# Redesigning a nanobody against the BetR domain-containing protein of Nocardia puris

The target is a BetR domain-containing protein from Nocardia puris, and the binder is a nanobody. All structures and binding outcomes described here are computer predictions, not laboratory measurements.

Target sequence: MIMDPIDRSTADAVLLAIRQAGQTQKAVRVAVGIPPTTWRNRVRGIRSFRAHELVRIARHLHIPPGRFLDDLVESVR

Starting design: EVQLQASGGGLVQAGGSLRLSCAASRSIYEFNRMGWYRQAPGKQRELVASITFFERTKYPDSVKGRFAISRDNAENTVYLQMNSLKPEDTAVYYCNTRDSGGREFWGQGTQVTVSS

Here is the predicted structure of the unmutated complex.
């Protein structure tokens, strides 16, 4: 299986955002409605987060919804 | 407007350490990237370290392993820890930021001089 480095980078950013907010992965996945198995595949970088999932995560964590994409753009320059 | 105040420069012997600080007049949550650049006389300004909002860091090979960038959201400050300093690290160091609209803001430089 070939994993996309962008998916790994996005997963790392989501995990960091959760930790910075002082929350748990469970609290976030429950809040945005992502099942445990699906969540595991997202954070391991096996499957991409969907755009609406990132927006909901950002809203739950009180960060601008575009920040995940902007951060990715800066990281691959 | 965004004001960036760089400090912590000075004279240090080779092998020594310095810590630079860059204090922002606005919350650093507003910036997608913050970084440090340096410029020695007669040379072009070069990136020394950058850090994204989610703390992704980047360093050129010339400083990798010796310099570390970090951010402190509560203090609206970005730091550059410089270890194992060499005379070739002598330069004026500048901090900069890039906001979500792509605009860049630059601080005043702080002189770092490394003597042998």
């Amino acid at each position: 299986m070939i994993m996309d480095p962008i998916d790994r980078s996005t997963a790392d950013a989501v995990l960091l955002a959760i930790r910075q907010a002082g929350q748990t992965q469970k609290a976030v996945r429950v809040a945005v409605g992502i099942p445990p198995t699906t969540w595991r595949n997202r954070v391991r970088g096996i499957r991409s987060f969907r755009a609406h999932e990132l927006v909901r995560i950002a809203r739950h964590l009180h960060i601008p919804p575009g920040r995940f994409l902007d951060d990715l753009v800066e990281s691959v320059r | 407007e965004v004001q960036l105040q760089a400090s912590g420069g000075g004279l240090v012997q080779a092998g020594g350490s310095l810590r630079l600080s860059c204090a922002a007049s606005r919350s650093i949550y507003e910036f997608n990237r913050m970084g440090w650049y340096r410029q020695a006389p007669g040379k072009q300004r070069e990136l020394v370290a950058s850090i994204t909002f989610f703390e992704r860091t980047k360093y050129p090979d010339s400083v990798k392993g010796r310099f570390a960038i970090s951010r402190d959201n509560a203090e609206n400050t970005v730091y550059l820890q410089m270890n194992s300093l060499k005379p070739e690290d002598t330069a004026v160091y500048y901090c900069n930021t890039r906001d979500s609209g792509g605009r860049e803001f630059w601080g005043q430089g702080t002189q770092v001089t490394v003597s042998s």

Residues are numbered sequentially along each chain, not by an antibody scheme.

In the starting model, the nanobody sits on a largely helical face of the target, where acidic residues (Asp12, Asp70, Asp71, Glu74) surround a small greasy patch (Ala13, Ala17, Ile63, Phe68) beside the basic Arg67. The second binding loop contributes most. Its Phe54 covers the greasy patch, Phe53 lies on Arg67, Thr52 hydrogen-bonds to Asp71, Glu55 to Gln20, and Arg56 to Ser9. Lys58 reaches the backbone of Arg77. In the first loop, Asn32 hydrogen-bonds to Arg67 and Asp70, the backbone of Tyr29 also bonds to Arg67, and Arg33 forms a salt bridge with Glu74. Arg98, in the third loop, pairs with Glu74 too, although it lies near the like-charged Arg77.

Each step below tests a pair of replacements on the working design, which changes only when a step improves on it.

## 1. Thr52 and Glu55

This step puts tyrosine in place of Thr52 and phenylalanine in place of Glu55. Thr52 hydrogen-bonds to the target's Asp71 and rests against Glu74; Glu55 lies on Leu16 and hydrogen-bonds to Gln20.

The pair is predicted to impair binding severely, and the working design stays as it is. The model finds no dependable placement for the variant, so its new contacts cannot be read. One likely factor is that phenylalanine has no polar group with which to replace the bond to Gln20.

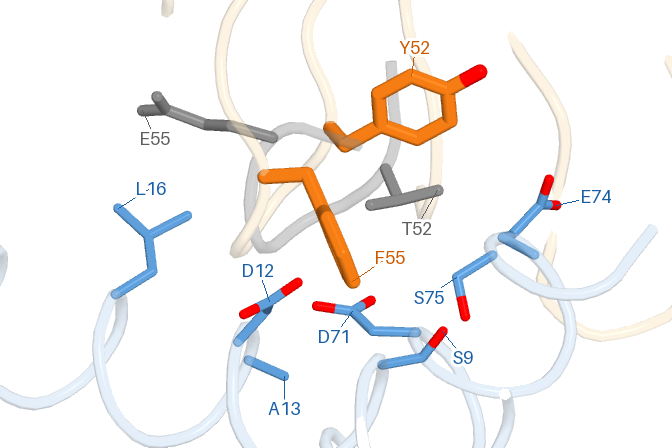
Tyrosine in place of Thr52 and phenylalanine in place of Glu55 (old side chains gray, new ones orange), near target residues Asp71, Glu74 and Leu16 (blue). The close-ups each come from a single predicted structure, whose polar contacts are dashed; the text counts only contacts that most of the models share.

## 2. Tyr29 and Arg98

Here arginine takes the place of Tyr29 and aspartate the place of Arg98. Tyr29 meets the target's Arg67 through its backbone only, while the Arg98 side chain pairs with Glu74.

Computed binding is essentially unchanged, so neither replacement is carried forward. Arg29 keeps the backbone bond, and Asp98 has no steady contact. Elsewhere, Lys58 gains a salt bridge with Glu74 and Glu30 a backbone bond to Arg67, while Asn32 loses its bond to Arg67 and Thr52 its bond to Asp71. The even result probably reflects this trade, with Lys58 supplying the positive charge that position 98 gave up.

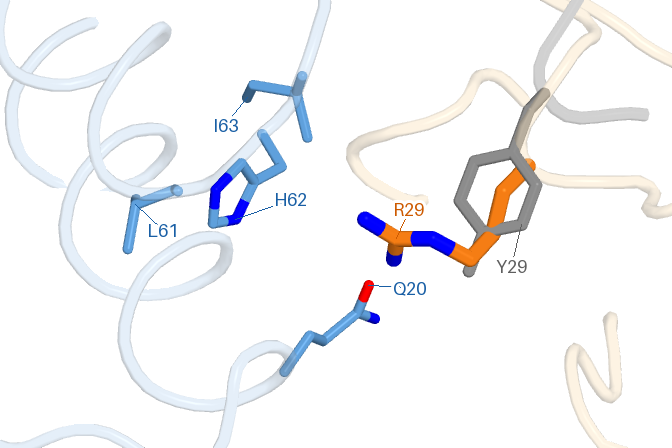
Arginine in place of Tyr29, with target residues Gln20, Leu61, His62 and Ile63.

## 3. Phe53 and Arg56

Asparagine replaces Phe53, and glutamine replaces Arg56. Phe53 lies on the target's Arg67 and its backbone bonds to Asp71. Arg56 hydrogen-bonds to Ser9, both side chain and backbone, and lies against Asp12 and Ser75.

The complex is predicted to be strongly destabilized, and both replacements are dropped. No reliable arrangement emerges from the model. The pair removes a broad aromatic surface and a positive charge close to Asp12, and either loss could contribute.

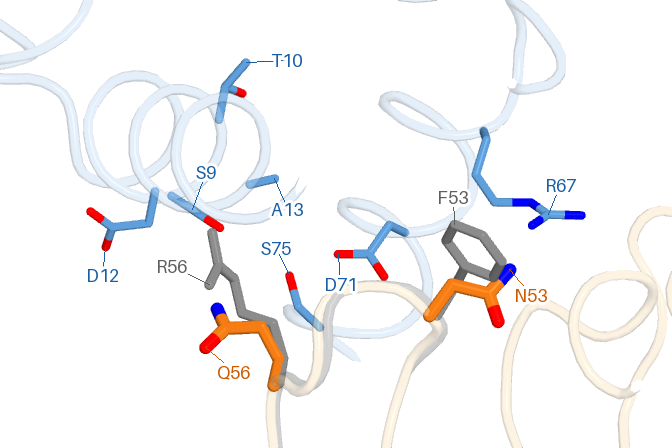
Asparagine in place of Phe53 and glutamine in place of Arg56, laid onto the earlier design's pose, with target residues Ser9, Asp12, Arg67 and Asp71.

## 4. Arg33 and Arg98

Tyrosine goes in at both positions, in place of Arg33 and of Arg98. Both arginines form salt bridges with the target's Glu74.

The modelled interaction gets much weaker, and the working design is kept. The variant's position on the target is too uncertain to interpret. A plausible reason is that both positive charges facing Glu74 disappear together, and tyrosine carries none.

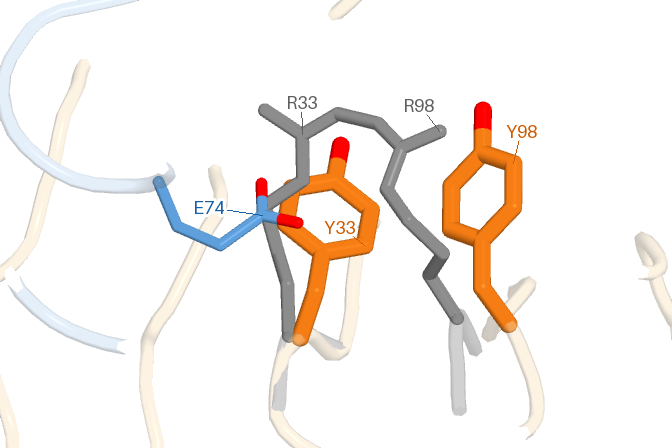
Tyrosine in place of Arg33 and of Arg98, laid onto the earlier design's pose, with target residue Glu74.

## 5. Phe53 and Phe54

This step places tryptophan in place of Phe53 and lysine in place of Phe54. Phe53 covers the target's Arg67. Phe54 is buried more deeply, against Ala13, Ala17, Ile63, Arg67, Phe68 and Asp71.

The result is a predicted loss, plain but short of the steepest, and the pair is not kept. The model again gives no trustworthy contacts for the new residues. Lysine looks the likelier problem, since it brings a charge to a mostly greasy patch, but the test does not separate the two.

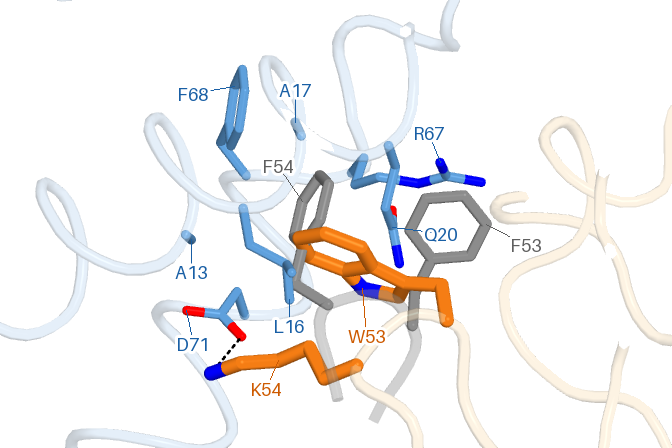
Tryptophan in place of Phe53 and lysine in place of Phe54, with target residues Ala13, Ala17, Arg67 and Phe68.

## 6. Phe54 and Ser100

Leucine replaces Phe54, and arginine replaces Ser100. Phe54 fills the same greasy patch as before; Ser100, in the third loop, makes only marginal contact with the target's Asp70.

The pair is predicted to improve binding, and both replacements enter the working design. Leu54 still covers Ala13, Ala17, Phe68 and Asp71, though it gives up Ile63 and Arg67. Arg100 forms a salt bridge with Asp70 and lies along Arg67 despite the like charge. Arg56 also gains a salt bridge with Asp12. The added charge pairing probably outweighs the contacts lost, though the share due to each replacement is unknown.

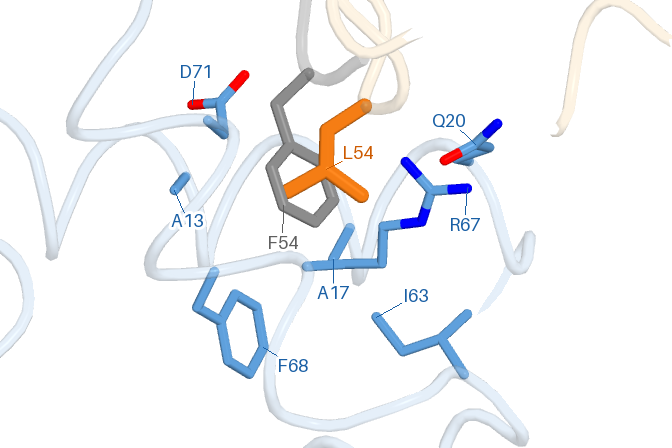
Leucine in place of Phe54, with target residues Ala13, Ala17, Phe68 and Asp71.

## 7. Asn32 and Glu55

Lysine takes the place of Asn32, and isoleucine that of Glu55. Asn32 hydrogen-bonds to the target's Arg67 and lies on Asp70 and Glu74. Glu55 now has only slight contact with Leu16 and Gln20.

Computed binding goes down sharply, and the working design stands. There is no settled model of the variant to examine. Lysine would bring a positive charge towards Arg67, which may be part of the cost.

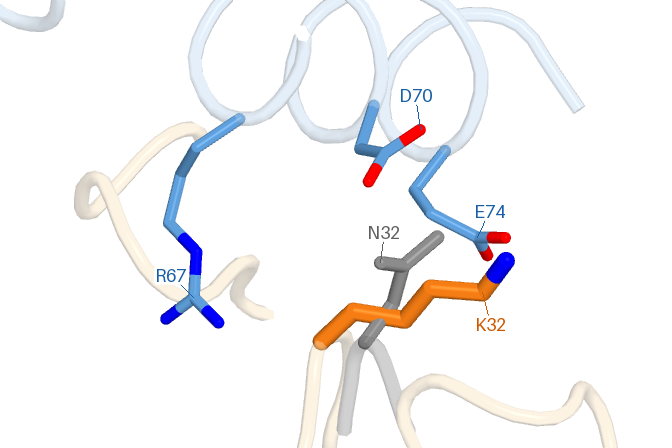
Lysine in place of Asn32, with target residues Arg67, Asp70 and Glu74.

## 8. Phe53 and Glu55

Tryptophan stands in place of Phe53 and aspartate in place of Glu55. Phe53 lies on the target's Arg67, and Glu55 only grazes Leu16 and Gln20.

This brings a predicted gain, and the working design takes up both replacements. Trp53 covers Ile63 as well as Arg67, and its backbone bonds to Gln20. The side chain of Asp55 also hydrogen-bonds to Gln20. Tryptophan's larger aromatic surface probably helps, but aspartate arrives with it and may matter as much.

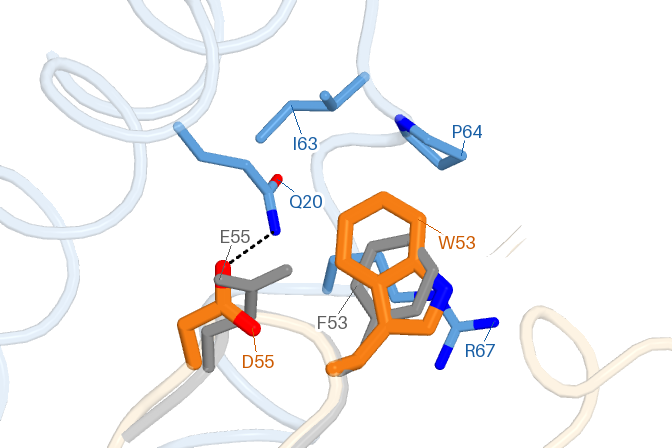
Tryptophan in place of Phe53 and aspartate in place of Glu55, with target residues Gln20, Ile63 and Arg67.

## 9. Glu30 and Leu54

Arginine replaces Glu30, and methionine replaces Leu54. Glu30 has slight contact with the target's Arg67, while Leu54 fills the patch formed by Ala13, Ala17 and Phe68.

The replacements are predicted to impair binding by a wide margin, so neither is retained. The model does not commit to a placement. Arginine at position 30 would set two positive charges near each other, a likely source of repulsion; methionine's part is unclear.

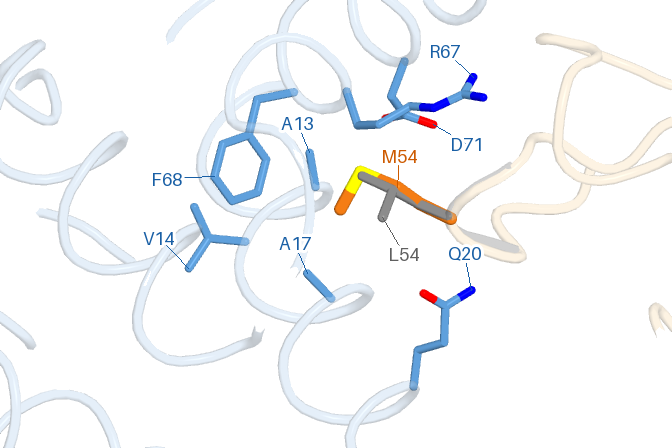
Methionine in place of Leu54, laid onto the earlier design's pose, with target residues Ala13, Ala17, Phe68 and Asp71.

## 10. Leu54 and Arg98

Isoleucine goes in place of Leu54, and tyrosine in place of Arg98. Leu54 occupies the greasy patch, and Arg98 pairs with the target's Glu74 while lying against Arg77.

The complex is predicted to be heavily destabilized, and the working design is unchanged. No contacts can be assigned with confidence. Isoleucine is as greasy as leucine but branches closer to the backbone, so it may fill the patch less well. That alone would not account for so large a drop.

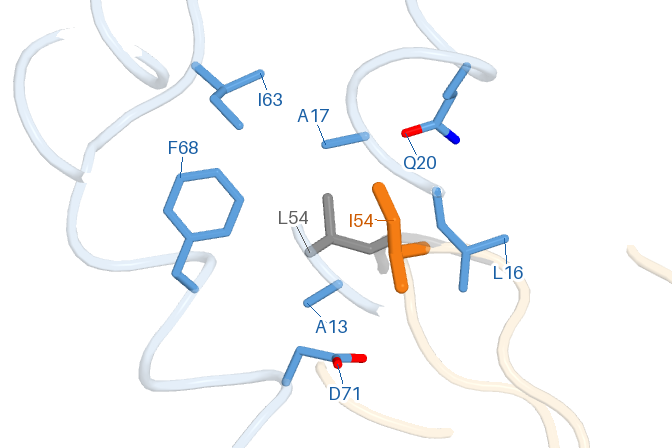
Isoleucine in place of Leu54, with target residues Ala13, Ala17, Ile63 and Phe68.

## 11. Asn32 and Arg56

This step tries arginine in place of Asn32 and tyrosine in place of Arg56. Asn32 bonds to the target's Arg67. Arg56 now forms salt bridges with both Asp12 and Asp71, bonds to the backbone of Ser9, and lies on Leu16 and Ser75.

A large predicted loss follows, and both replacements are set aside. The variant's pose is unresolved. Tyrosine cannot supply the positive charge that Asp12 and Asp71 meet in Arg56, which probably contributes.

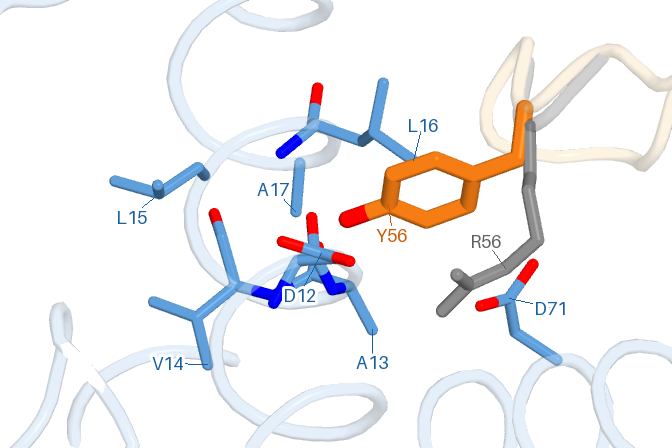
Tyrosine in place of Arg56, laid onto the earlier design's pose, with target residues Asp12, Leu16 and Asp71.

## 12. Asn32 and Arg33

Leucine replaces Asn32, and glycine replaces Arg33. Asn32 bonds to the target's Arg67 and lies on Asp70 and Glu74; Arg33 rests against Glu74.

The modelled interaction becomes far weaker, and the working design remains. This time the contacts are readable. Leu32 still lies on Asp70 and Glu74 but loses the bond to Arg67, and Gly33 hardly reaches Glu74. Tyr29 and Lys58 also lose hydrogen bonds. Leucine has no polar group to offer Arg67, which probably accounts for some of the drop.

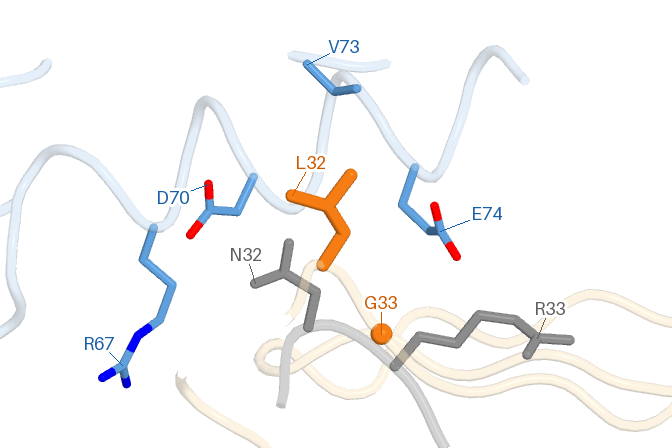
Leucine in place of Asn32 and glycine in place of Arg33, with target residues Arg67, Asp70 and Glu74.

## 13. Arg33 and Arg56

Leucine is placed at Arg33 and glutamine at Arg56. Arg33 lies against the target's Glu74, and Arg56 holds Asp12, Asp71 and the backbone of Ser9.

Computed binding falls steeply, and the pair is rejected. The model offers no firm view of the new contacts. Glutamine is polar but uncharged, so it cannot form salt bridges with the two aspartates, a probable part of the loss.

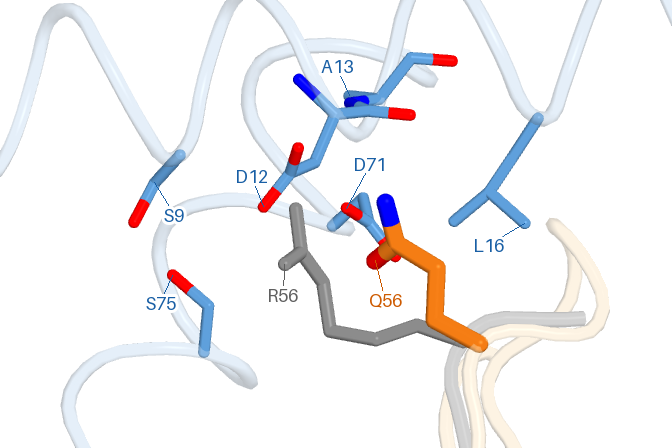
Glutamine in place of Arg56, laid onto the earlier design's pose, with target residues Ser9, Asp12, Leu16 and Asp71.

## 14. Thr52 and Leu54

Isoleucine takes the place of Thr52, and arginine that of Leu54. Thr52 hydrogen-bonds to the target's Asp71 and lies on Glu74, while Leu54 covers Ala13, Ala17 and Phe68.

Binding is predicted to suffer badly, and the working design is retained. Where the new side chains would sit remains uncertain. Arginine probably suits the greasy patch poorly because it is long and charged, and isoleucine cannot replace threonine's hydrogen bond.

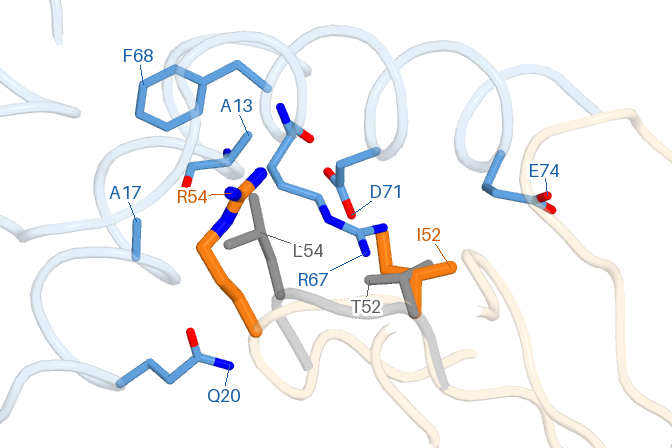
Isoleucine in place of Thr52 and arginine in place of Leu54, laid onto the earlier design's pose, with target residues Ala13, Ala17, Phe68 and Asp71.

## 15. Phe31 and Arg33

Glutamine replaces Phe31, and phenylalanine replaces Arg33. Phe31 has only slight contact with the target's Arg67; Arg33 lies against Glu74 without a salt bridge.

The change is predicted to stabilize the complex, and both replacements join the working design. Gln31 still only skims Arg67, and Phe33 still lies on Glu74. The clearer gain is at neighboring Glu30, which now forms a salt bridge and a backbone bond with Arg67, while Tyr29 and Lys58 each lose a hydrogen bond. Glu30's new charge pairing may explain the improvement, but the contacts do not show which replacement brings it about.

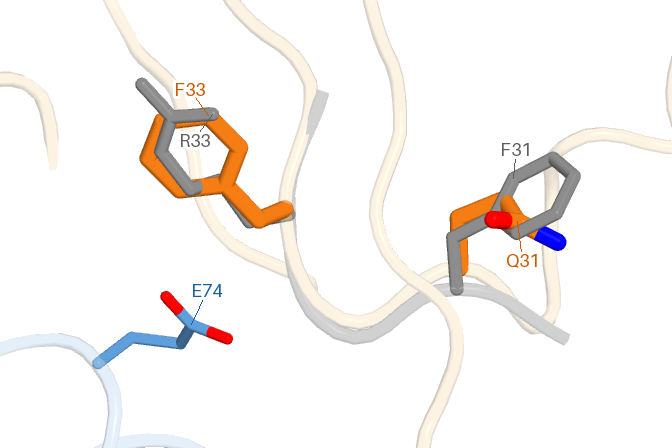
Glutamine in place of Phe31 and phenylalanine in place of Arg33, with target residue Glu74.

## 16. Asp55 and Arg56

Proline goes in place of Asp55 and lysine in place of Arg56. Asp55 hydrogen-bonds to the target's Gln20, and Arg56 pairs with Asp12 and Asp71.

There is a large predicted loss, and neither replacement is adopted. The model leaves the variant's docking unsettled. Lysine keeps the positive charge, so a loss of charge cannot be the reason; proline's inability to hydrogen-bond to Gln20 through its side chain is one possible cause.

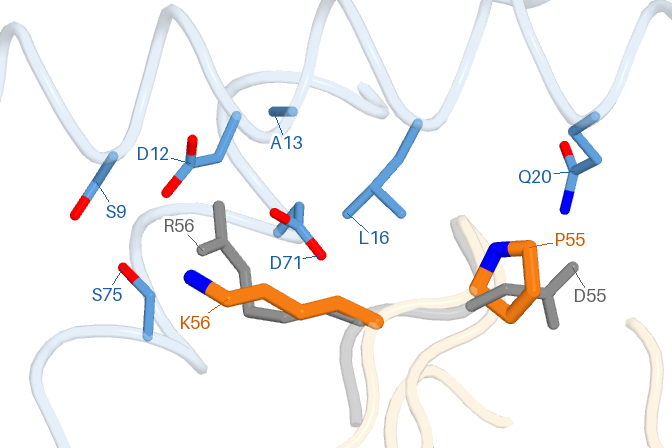
Proline in place of Asp55 and lysine in place of Arg56, laid onto the earlier design's pose, with target residues Asp12, Gln20 and Asp71.

## 17. Tyr29 and Asn32

Asparagine replaces Tyr29, and histidine replaces Asn32. Tyr29 makes slight contact with the target's Arg67, to which Asn32 hydrogen-bonds while lying on Asp70.

Computed binding goes down clearly, though not drastically, and the working design is kept. His32 gains a hydrogen bond to Glu74 and Asn29 a backbone bond to Arg67. In exchange, position 32 loses its bond to Arg67, and Glu30 loses both its salt bridge and its backbone bond there. The weaker hold on Arg67 is the likeliest reason.

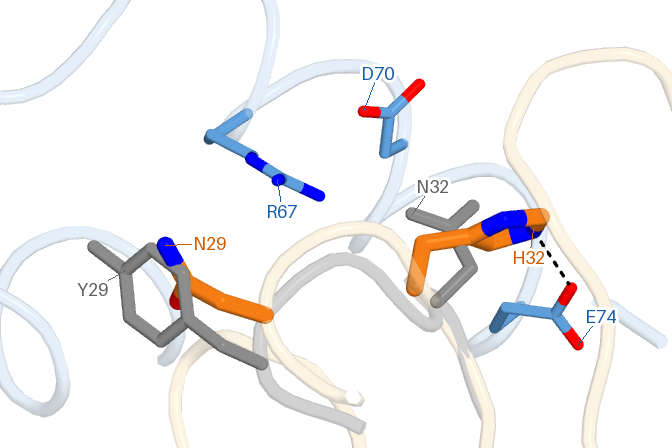
Asparagine in place of Tyr29 and histidine in place of Asn32, with target residues Arg67, Asp70 and Glu74.

## The best design

The best design is the one reached at step 15. It differs from the start by glutamine in place of Phe31, phenylalanine in place of Arg33, tryptophan in place of Phe53, leucine in place of Phe54, aspartate in place of Glu55 and arginine in place of Ser100. Together these give a large predicted gain over the starting design, with a confidently modelled interface.

Best design: EVQLQASGGGLVQAGGSLRLSCAASRSIYEQNFMGWYRQAPGKQRELVASITWLDRTKYPDSVKGRFAISRDNAENTVYLQMNSLKPEDTAVYYCNTRDRGGREFWGQGTQVTVSS

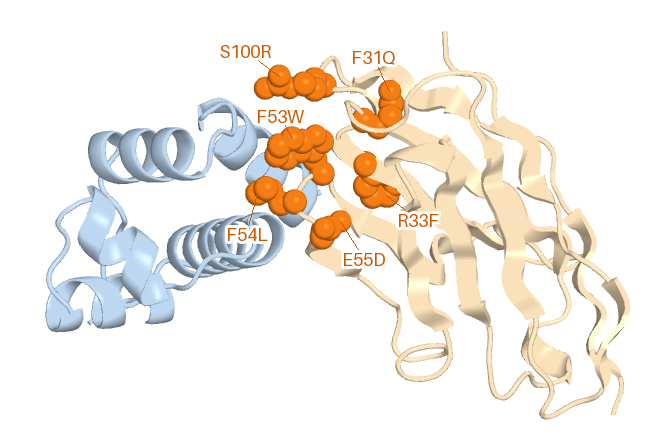
The whole complex, with the target pale blue, the binder pale orange, and the side chains that differ from the start shown as orange spheres.

## What this target wants from a binder

Every step changed two residues, so these lessons describe what the predictions favor, not the proven effect of any single residue.

The second loop carries most of the interface. Position 54 faces the target's Ala13, Ala17 and Phe68, and the predictions favor a greasy side chain, leucine above all. Lysine, arginine, methionine and isoleucine all appear in losing pairs, and the two charged ones have the clearest chemical mismatch. Position 53 favors a broad aromatic that can cover Arg67 and Ile63. Tryptophan is in one losing pair, but there it came with lysine at position 54.

Position 56 favors arginine, which reaches Asp12, Asp71 and Ser9. Glutamine, tyrosine and even lysine all accompany large losses. Position 55 favors a short acid that can bond to Gln20, and position 52 favors threonine, which bonds to Asp71; bulkier or greasy substitutes at either site come with losses.

In the first loop, asparagine at position 32 is best left alone, since lysine, arginine, leucine and histidine all come with losses. An acid at position 30 suits Arg67, and arginine there is a poor prospect. Position 33 accepts phenylalanine against Glu74, at least alongside glutamine at 31, whereas tyrosine, leucine and glycine sit in losing pairs.

In the third loop, arginine at position 100 can pair with Asp70. Arginine at position 98 pairs with Glu74, but its importance is less certain: tyrosine there accompanies large losses, yet aspartate came with no net change when Lys58 took over the pairing.

Overall, the predictions favor a greasy center ringed by well-placed charges: arginines towards the target's acids, an acid towards Arg67. They advise against charge in the greasy patch and against giving up the hydrogen bonds around it.